# Editing an antibody Fv against a polymerase nucleotidyl transferase domain-containing protein

The target is a polymerase nucleotidyl transferase domain-containing protein from Synechococcales.

Target sequence: MPVHAQRYWEQRLEEDRRLLEERRQNGLKQAQAAAKALRRQWPTVRAVHCFGSVLGDGFRDHSDLDLLVDGLPPEALLDAVSLAEQAGDLPVDLKRGEDLSDDLRARLLRTSQPL

Starting binder, with heavy (HC) and light (LC) chains each numbered sequentially: VH: EVQLVQSGAEVKKPGSSVKVSCKASGYTFTSHFMHWVRQAPGQGLEWIGEILPAYGDTKYNQKFKDRATLTVDKSTSTAYMELSSLRSEDTAVYYCARRIRFYPGGGLDVWGQGTLVTVSS VL: DIQMTQSPSSVSASVGDRVTITCKASQSISDQLAWYQQKPGKSPKLLIYKGDNLGSGVPSRFSDSGSGTDFTLTISSLQPEDFATYFCQQLLDLPFTFGGGTKVEIK

Here is the predicted structure of the unmutated complex.
């Protein structure tokens, strides 16, 4: 393989990795902004955590921003997803803590980041 | 769904220029290289160049480097190919196509519908 | 520039036949080759890239073999919808040149 062709593809792969990491970092900023907006809109919200691949493991370009929210009224779920998606570019998968089994909730919290 | 939608057919005189647009939707426009390829009637495919929309970084087939210009407008998710000093040999269908990421030597996985450019006097 | 030579230029075959199309590079391109299908009046569709990775929605009857300079696209059991022209493209080095095409006609 010619050296210039090797350098070309190494640069392109590095650019791909850098743009993916930039998207992940922007997703973390979206998570922080979404948490603030959710608390403002629904004062009953007691906690917001992010979990899943946005925290680094297995993040891909079409990964969701995964949120765990305690205290969100069940009727507000679709509005909360919309509000969180407005805070950035990632699609949002939002779970109410109250809708989860105790075991599943505990597993998600162990690998989550509080916002 | 991922789509690339190109501007409509054009008829041009020799010596003029054409600018073809390619509007992307359904994916993060800035993250994939956009390639431009043309096909003369009844002929094969010819690679023109590429652009990375995030930074405007371009590479051209040397055959076109003095006449082709690739640009993007990130705010509208639109790529452009301009070809100047047109000749009858430039009559072709012009395609935009995006490159697969993370695979060195990865192919062009989504193509626009093509824009016929006819150069005649 | 790396030259890509396809053969044959056309082939006629019956439904169910095994069809092979070859693509030869003027110098080694390792495994950095893609195959495209183009039906009349349509844009190309990615079939296979970088060895045997299938494009989205591409049926498993399509496969690629080869490395270096000699590559083969195989359609293991030709179907009526496989009537098309097939192109290879090298993606090792600029400019990313295409082969001249192979037209597959169904008897």
């Amino acid at each position: 393989m010619p050296v210039h062709a090797q350098r070309y593809w190494e640069q392109r792969l590095e650019e791909d990795r850098r743009l993916l990491e930039e998207r992940r970092q922007n997703g973390l900023k979206q998570a922080q902004a979404a948490a603030k907006a959710l608390r403002r809109q629904w004062p009953t919200v007691r906690a917001v955590h992010c979990f899943g691949s946005v925290l680094g493991d297995g993040f891909r370009d079409h990964s969701d921003l995964d949120l765990l929210v305690d205290g969100l009224p069940p009727e507000a779920l679709l509005d909360a997803v919309s509000l969180a998606e407005q805070a950035g570019d990632l699609p949002v998968d939002l779970k109410r803590g109250e809708d989860l089994s105790d075991d599943l909730r505990a597993r998600l919290l162990r690998t989550s980041q509080p916002l | 769904e991922v789509q690339l939608v190109q501007s409509g057919a054009e008829v041009k005189k020799p010596g003029s220029s054409v600018k073809v647009s390619c509007k992307a939707s359904g994916y993060t426009f800035t993250s994939h290289f956009m390639h431009w390829v043309r096909q003369a009637p009844g002929q094969g495919l010819e690679w023109i160049g590429e652009i990375l929309p995030a930074y405007g970084d371009t590479k051209y087939n040397q055959k076109f480097k003095d006449r082709a210009t690739l640009t993007v407008d990130k705010s509208t998710s639109t790529a452009y190919m301009e070809l100047s000093s047109l000749r009858s040999e430039d009559t072709a269908v012009y395609y935009c196509a995006r490159r697969i990421r993370f695979y060195p030597g990865g192919g062009l996985d989504v193509w626009g519908q093509g824009t016929l450019v006819t150069v005649s006097s | 520039d790396i030259q890509m030579t396809q053969s044959p230029s056309s082939v006629s075959a019956s439904v169910g036949d095994r069809v092979t199309i070859t693509c030869k590079a003027s110098q080694s391109i390792s495994d950095q080759l893609a195959w495209y299908q183009q039906k009349p009046g349509k844009s190309p569709k990615l079939l296979i890239y970088k060895g045997d990775n299938l494009g989205s929605g591409v049926p498993s009857r399509f496969s690629d073999s080869g490395s270096g300079t000699d590559f083969t696209l195989t359609i293991s059991s030709l179907q009526p919808e496989d009537f098309a022209t097939y192109f290879c493209q090298q993606l090792l080095d600029l400019p990313f040149t295409f082969g001249g095409g192979t037209k597959v006609e169904i008897k």

All structures are computer models, and all binding effects are predicted from them rather than measured.

## The loops facing the target's helix

What does HC F102G do to predicted affinity? In CDR-H3, HC F102 lies against target D16, R17 and L20, and its backbone hydrogen-bonds to D16.

It lowers it, and the variant cannot be placed reliably on the target. Glycine probably costs both the ring's packing and some loop stiffness. The start remains the working design, the best so far.

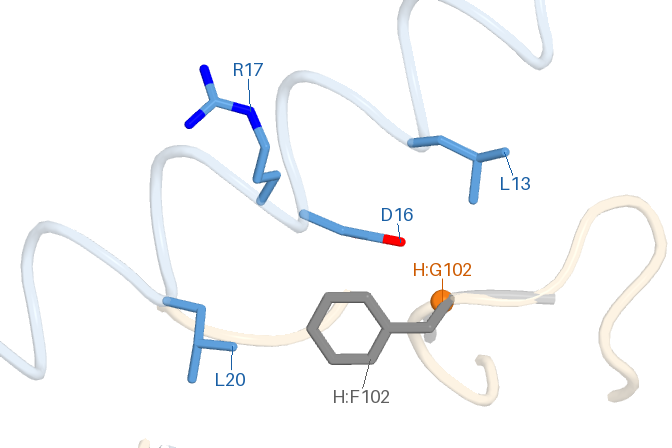
HC F102G, with the old side chain in gray, the new residue in orange and target L13, D16, R17 and L20 in blue. Only one of the repeated predictions is pictured each time, with dashes for its possible hydrogen bonds; the text goes by what most predictions agree on, which may be fewer bonds.

Suppose HC S31T/LC L94F is introduced. HC S31 in CDR-H1 grazes target D16, L19 and D61, while LC L94 in CDR-L3 rests on target Y8. What happens to binding?

Predicted binding decreases, and no dependable arrangement emerges. Either larger side chain might crowd its neighbors, but the trial cannot say which.

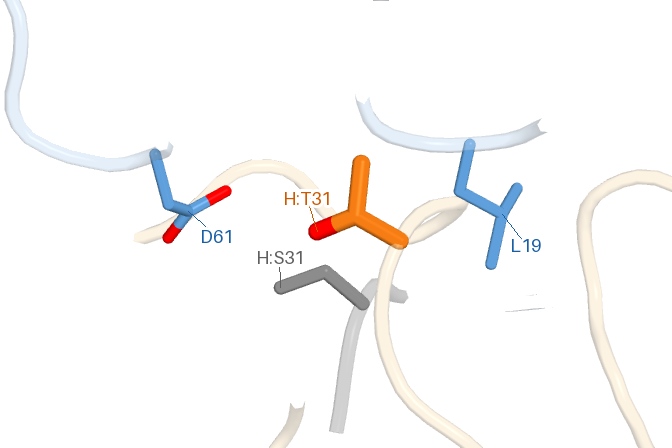
HC S31T beside target L19 and D61.

HC Y55 in CDR-H2 only brushes target R18, L19 and E22. Would an HC Y55Q variant lose grip?

Yes, its modelled grip loosens and its placement becomes uncertain. Such light contacts do not readily explain the loss.

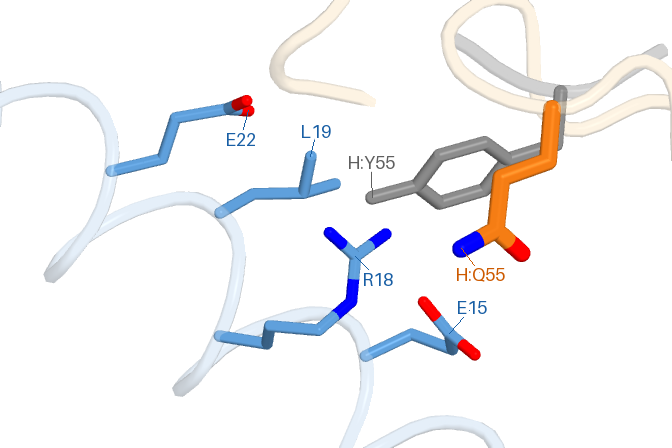
HC Y55Q with target E15, R18, L19 and E22.

What does HC D57Q do to affinity? This CDR-H2 aspartate forms a salt bridge with target R12 but sits near the similarly charged target E15.

Predicted affinity holds steady, and the edit is not kept. The glutamine hydrogen-bonds to E15, so a new bond and reduced repulsion plausibly offset the lost salt bridge.

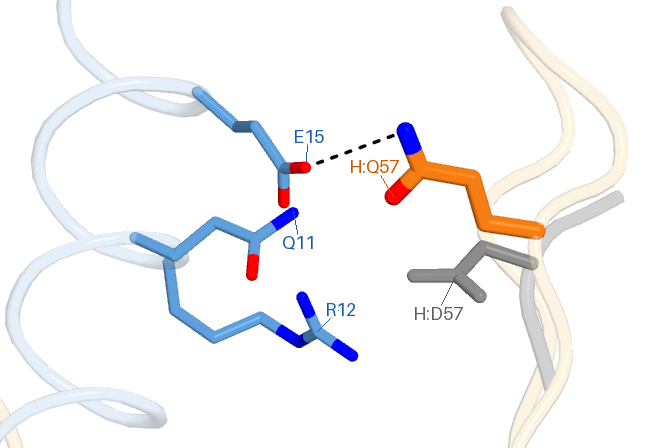
HC D57Q near target Q11, R12 and E15.

HC F33 in CDR-H1 leans on target R12, and HC Y55 skims target R18, L19 and E22. What happens to binding with HC F33K/Y55V?

Computed binding decreases, with no trustworthy structure for the complex. Lysine may be repelled by R12, although the edit at HC 55 could also contribute, since glutamine there is unfavorable on its own.

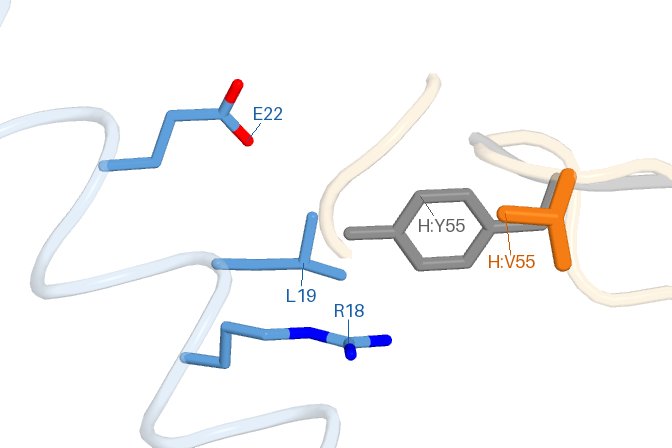
HC Y55V overlaid on the earlier design's pose, with target R18, L19 and E22.

Would an HC L52N/LC F96Y variant lose grip? HC L52 in CDR-H2 contacts target E15 and L19, and LC F96 in CDR-L3 sits against target Y8 and W9.

Yes, its grip is predicted to loosen, and its contacts are unresolved. Both edits put polar groups where nonpolar side chains were packed, a possible cost that cannot be assigned to either alone.

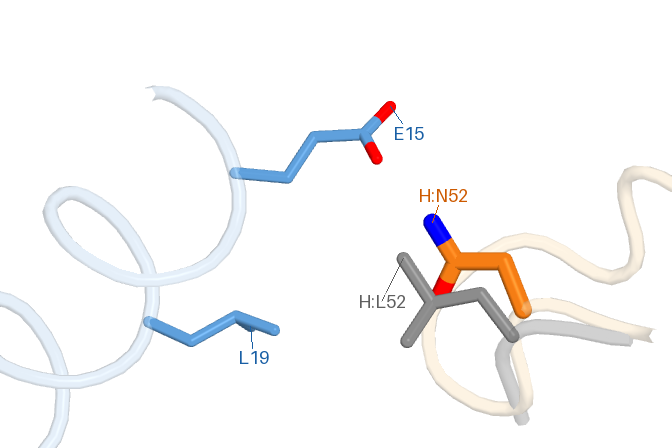
HC L52N overlaid on the earlier design's pose, with target E15 and L19.

## CDR-H3 and CDR-L3

HC R101 in CDR-H3 lies along target D16 and forms a salt bridge with D61 in a target loop. What does HC R101N do to affinity?

It lowers predicted affinity, leaving no clear binding mode. Short, neutral asparagine probably lacks the reach and charge that suit these acidic residues.

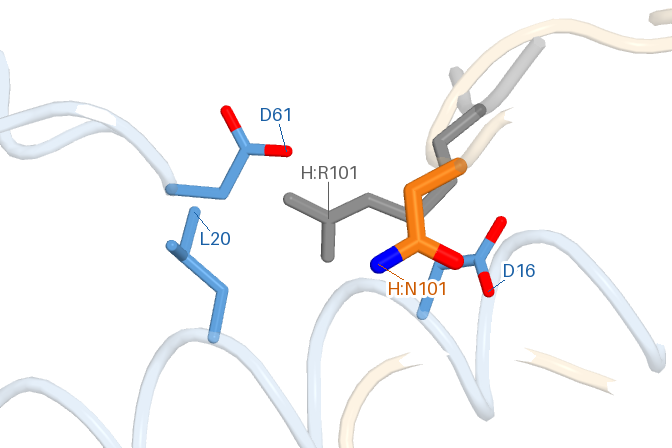
HC R101N with target D16, L20 and D61.

Suppose LC F96I replaces the ring that meets target Y8 and W9. What happens to binding?

Binding is expected to decrease, and the modelled complex is unreliable. Isoleucine is still hydrophobic, but its branched shape may fit these aromatic residues less well than a flat ring does.

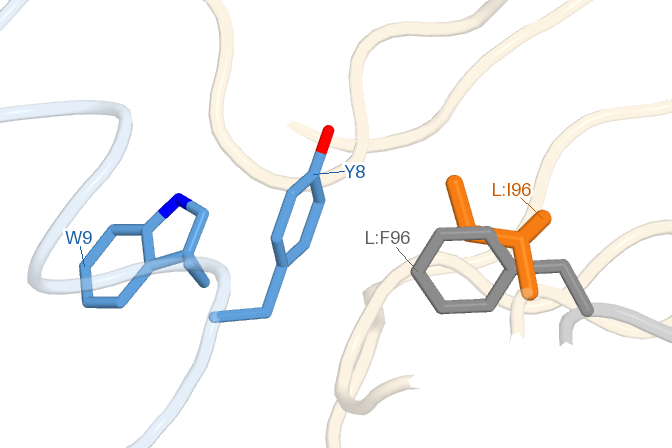
LC F96I beside target Y8 and W9.

If LC F96L were made at that same contact with target Y8 and W9, would the binder lose grip?

Yes, its predicted grip loosens, again without a convincing placement. With both aliphatic replacements faring worse, hydrophobicity alone seems insufficient here. The working design is still the start.

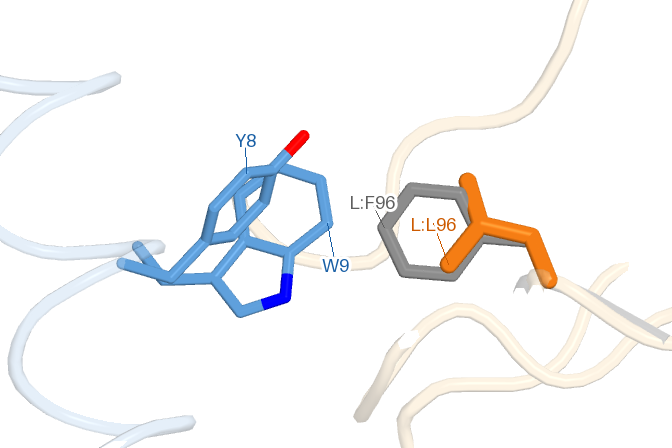
LC F96L overlaid on the earlier design's pose, with target Y8 and W9.

## CDR-H1 and CDR-H2 around target R12 and E15

What does HC L52G do to affinity, given that the leucine touches target E15 and L19?

It raises predicted affinity, and this variant becomes the working design. Glycine makes no lasting target contact, but HC F33 now packs against E15. Removing the leucine may let that ring settle closer to the helix, a benefit that would depend on the surrounding residues.

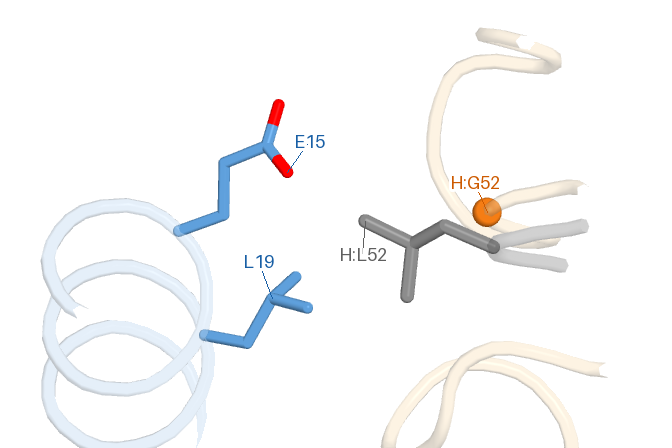
HC L52G with target E15 and L19.

HC E50 in CDR-H2 presses against target Y8, hydrogen-bonds to it and forms a salt bridge with target R12. What happens to binding if HC E50V is introduced?

Predicted binding falls sharply, and no credible pose remains. Valine can supply neither the hydrogen bond nor the charge, which probably leaves polar target groups poorly partnered.

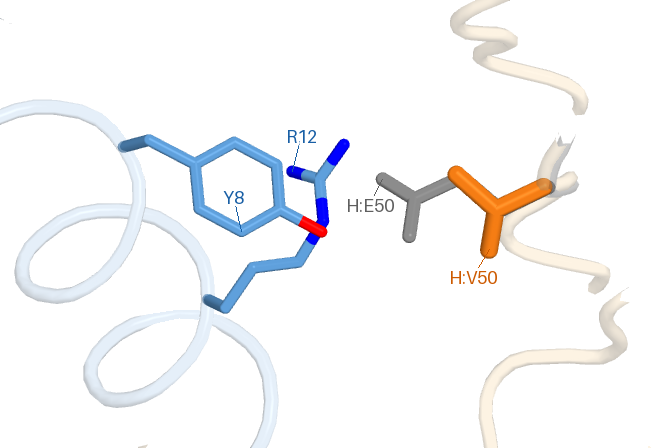
HC E50V overlaid on the earlier design's pose, with target Y8 and R12.

HC F33 now rests on target R12 and E15. Would an HC F33W variant lose grip?

No, its modelled grip tightens, and the edit joins HC L52G in the working design. Tryptophan keeps the R12 packing and hydrogen-bonds to E15, so its ring NH, which phenylalanine lacks, is the likely advantage. HC Y55 shifts from target L19 to E15. HC E50 and HC D57 lose their salt bridges to R12, suggesting that these are dispensable in this setting.

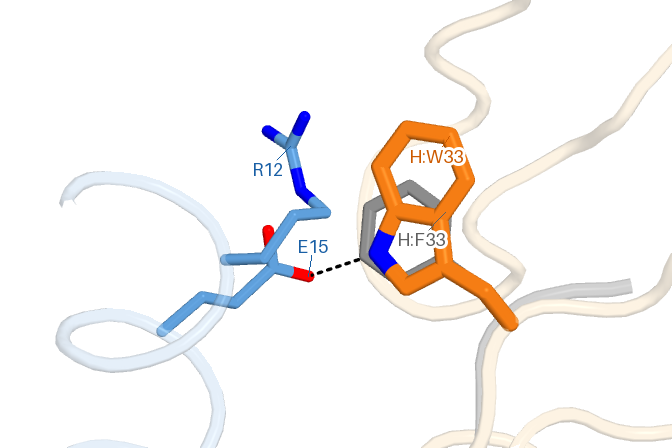
HC F33W beside target R12 and E15.

## CDR-H3 and its neighboring loops

What does HC Y55D/F102E do to affinity? HC Y55 currently packs against target E15, while HC F102 covers target D16, R17 and L20 and bonds to D16 through its backbone.

It greatly lowers predicted affinity. HC D55 puts negative charge beside E15, and HC E102 holds no stable contact. HC A54 also leaves target L19, and HC D57 is no longer near E15. Repulsion and lost aromatic packing are both plausible causes, but the edits' shares cannot be separated.

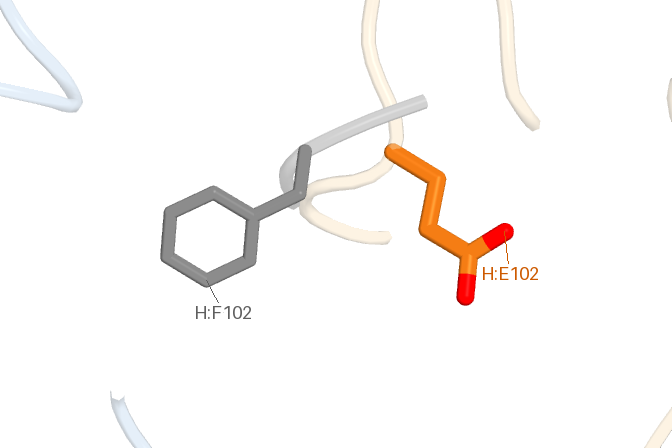
HC F102E, with the old binder overlaid on the new pose and no target residue close enough to draw.

Suppose HC R101S replaces the arginine that lies against target D16 and D61 and pairs with the charge of D61. What happens to binding?

Computed binding drops steeply, and the binder's position is left in doubt. As with asparagine, a small neutral side chain seems unable to serve this acidic patch.

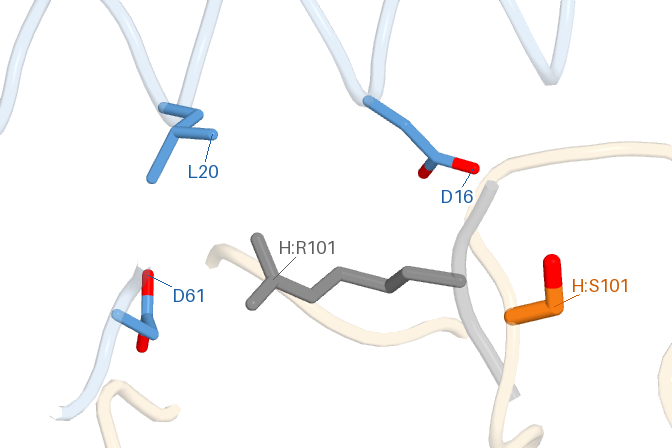
HC R101S overlaid on the earlier design's pose, with target D16, L20 and D61.

HC G105 in CDR-H3 scarcely reaches target W9. If HC G105S were made, would the binder lose grip?

Yes, its grip is expected to loosen. Serine packs against W9, but neighboring HC P104 loses its contact with target L13. The added side chain may reshape the loop at a cost greater than the local gain.

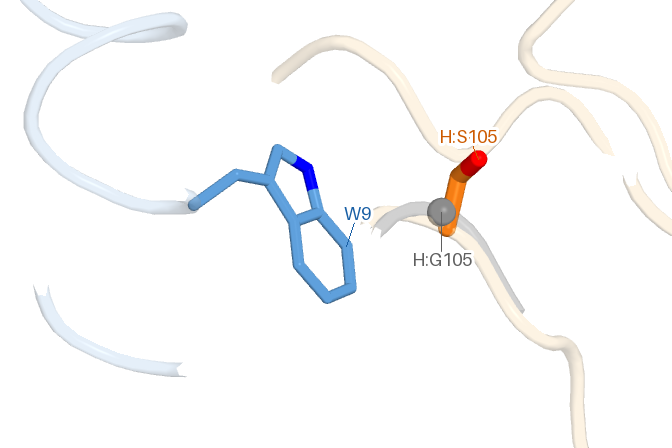
HC G105S beside target W9.

What does HC G52L/LC Q32Y do to affinity? HC G52 has no persistent target contact, and LC Q32 in CDR-L1 just grazes target M1 and W9.

It raises predicted affinity, and both edits enter the working design. LC Y32 packs against M1 and W9, and the restored HC L52 meets target L19, as do HC S31 and HC Y55. HC T28 gains a hydrogen bond to target D61. Packing is lost between HC E50 and target Y8, HC Y55 and target E15, and LC D93 and target A5.

The broad tyrosine ring plausibly covers nonpolar surface that glutamine hardly reached. Leucine may also fit better now that HC 33 is tryptophan, so neither edit can take sole credit.

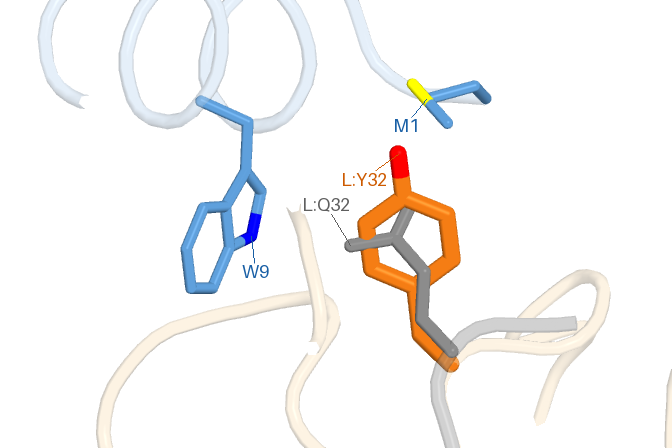
LC Q32Y with target M1 and W9.

HC Y103 in CDR-H3 makes only glancing contact with target W9. What happens to binding with HC Y103Q?

Predicted binding stays about level, and the working design is unchanged. Glutamine brushes W9 just as lightly, suggesting that this ring contributes little.

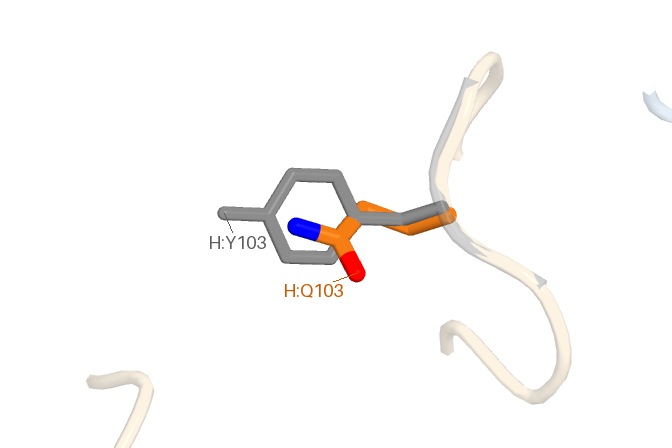
HC Y103Q, with no target residue close enough to draw.

## The whole interface

The best design of the series is predicted to bind far better than the start. It carries HC F33W/LC Q32Y, with HC 52 back at leucine.

Its sequence: VH: EVQLVQSGAEVKKPGSSVKVSCKASGYTFTSHWMHWVRQAPGQGLEWIGEILPAYGDTKYNQKFKDRATLTVDKSTSTAYMELSSLRSEDTAVYYCARRIRFYPGGGLDVWGQGTLVTVSS VL: DIQMTQSPSSVSASVGDRVTITCKASQSISDYLAWYQQKPGKSPKLLIYKGDNLGSGVPSRFSDSGSGTDFTLTISSLQPEDFATYFCQQLLDLPFTFGGGTKVEIK

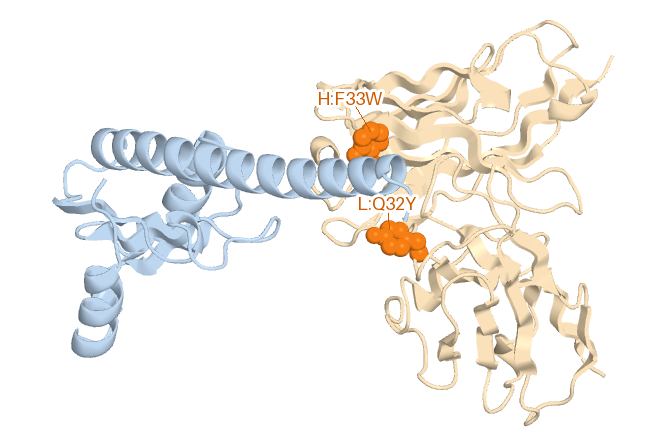
The final complex, with the target in pale blue, the binder in pale orange and side chains that differ from the start as orange spheres.

Around target M1, Y8 and W9, the predictions favor aromatic partners: phenylalanine at LC 96 and, on the evidence of a paired edit, tyrosine at LC 32. They also favor glutamate over valine at HC 50, where the hydrogen bond to Y8 persists. The backbones of LC L91 and LC L92 hydrogen-bond to W9, though neither position is tested.

Farther along the helix, they favor tryptophan at HC 33 for target R12 and E15, a long positive arginine at HC 101 for target D16 and D61, and phenylalanine at HC 102 across target D16, R17 and L20. Tyrosine is preferred at HC 55 and glycine at HC 105. The choice at HC 52 appears to depend on context, while HC 57 and HC 103 tolerate glutamine.

The predictions argue against aliphatic replacements at LC 96, short neutral residues at HC 101, and removing the rings at HC 55 or HC 102. More tentatively, since the evidence comes from paired edits, they disfavor adding positive charge beside target R12 or negative charge near target E15 and D16.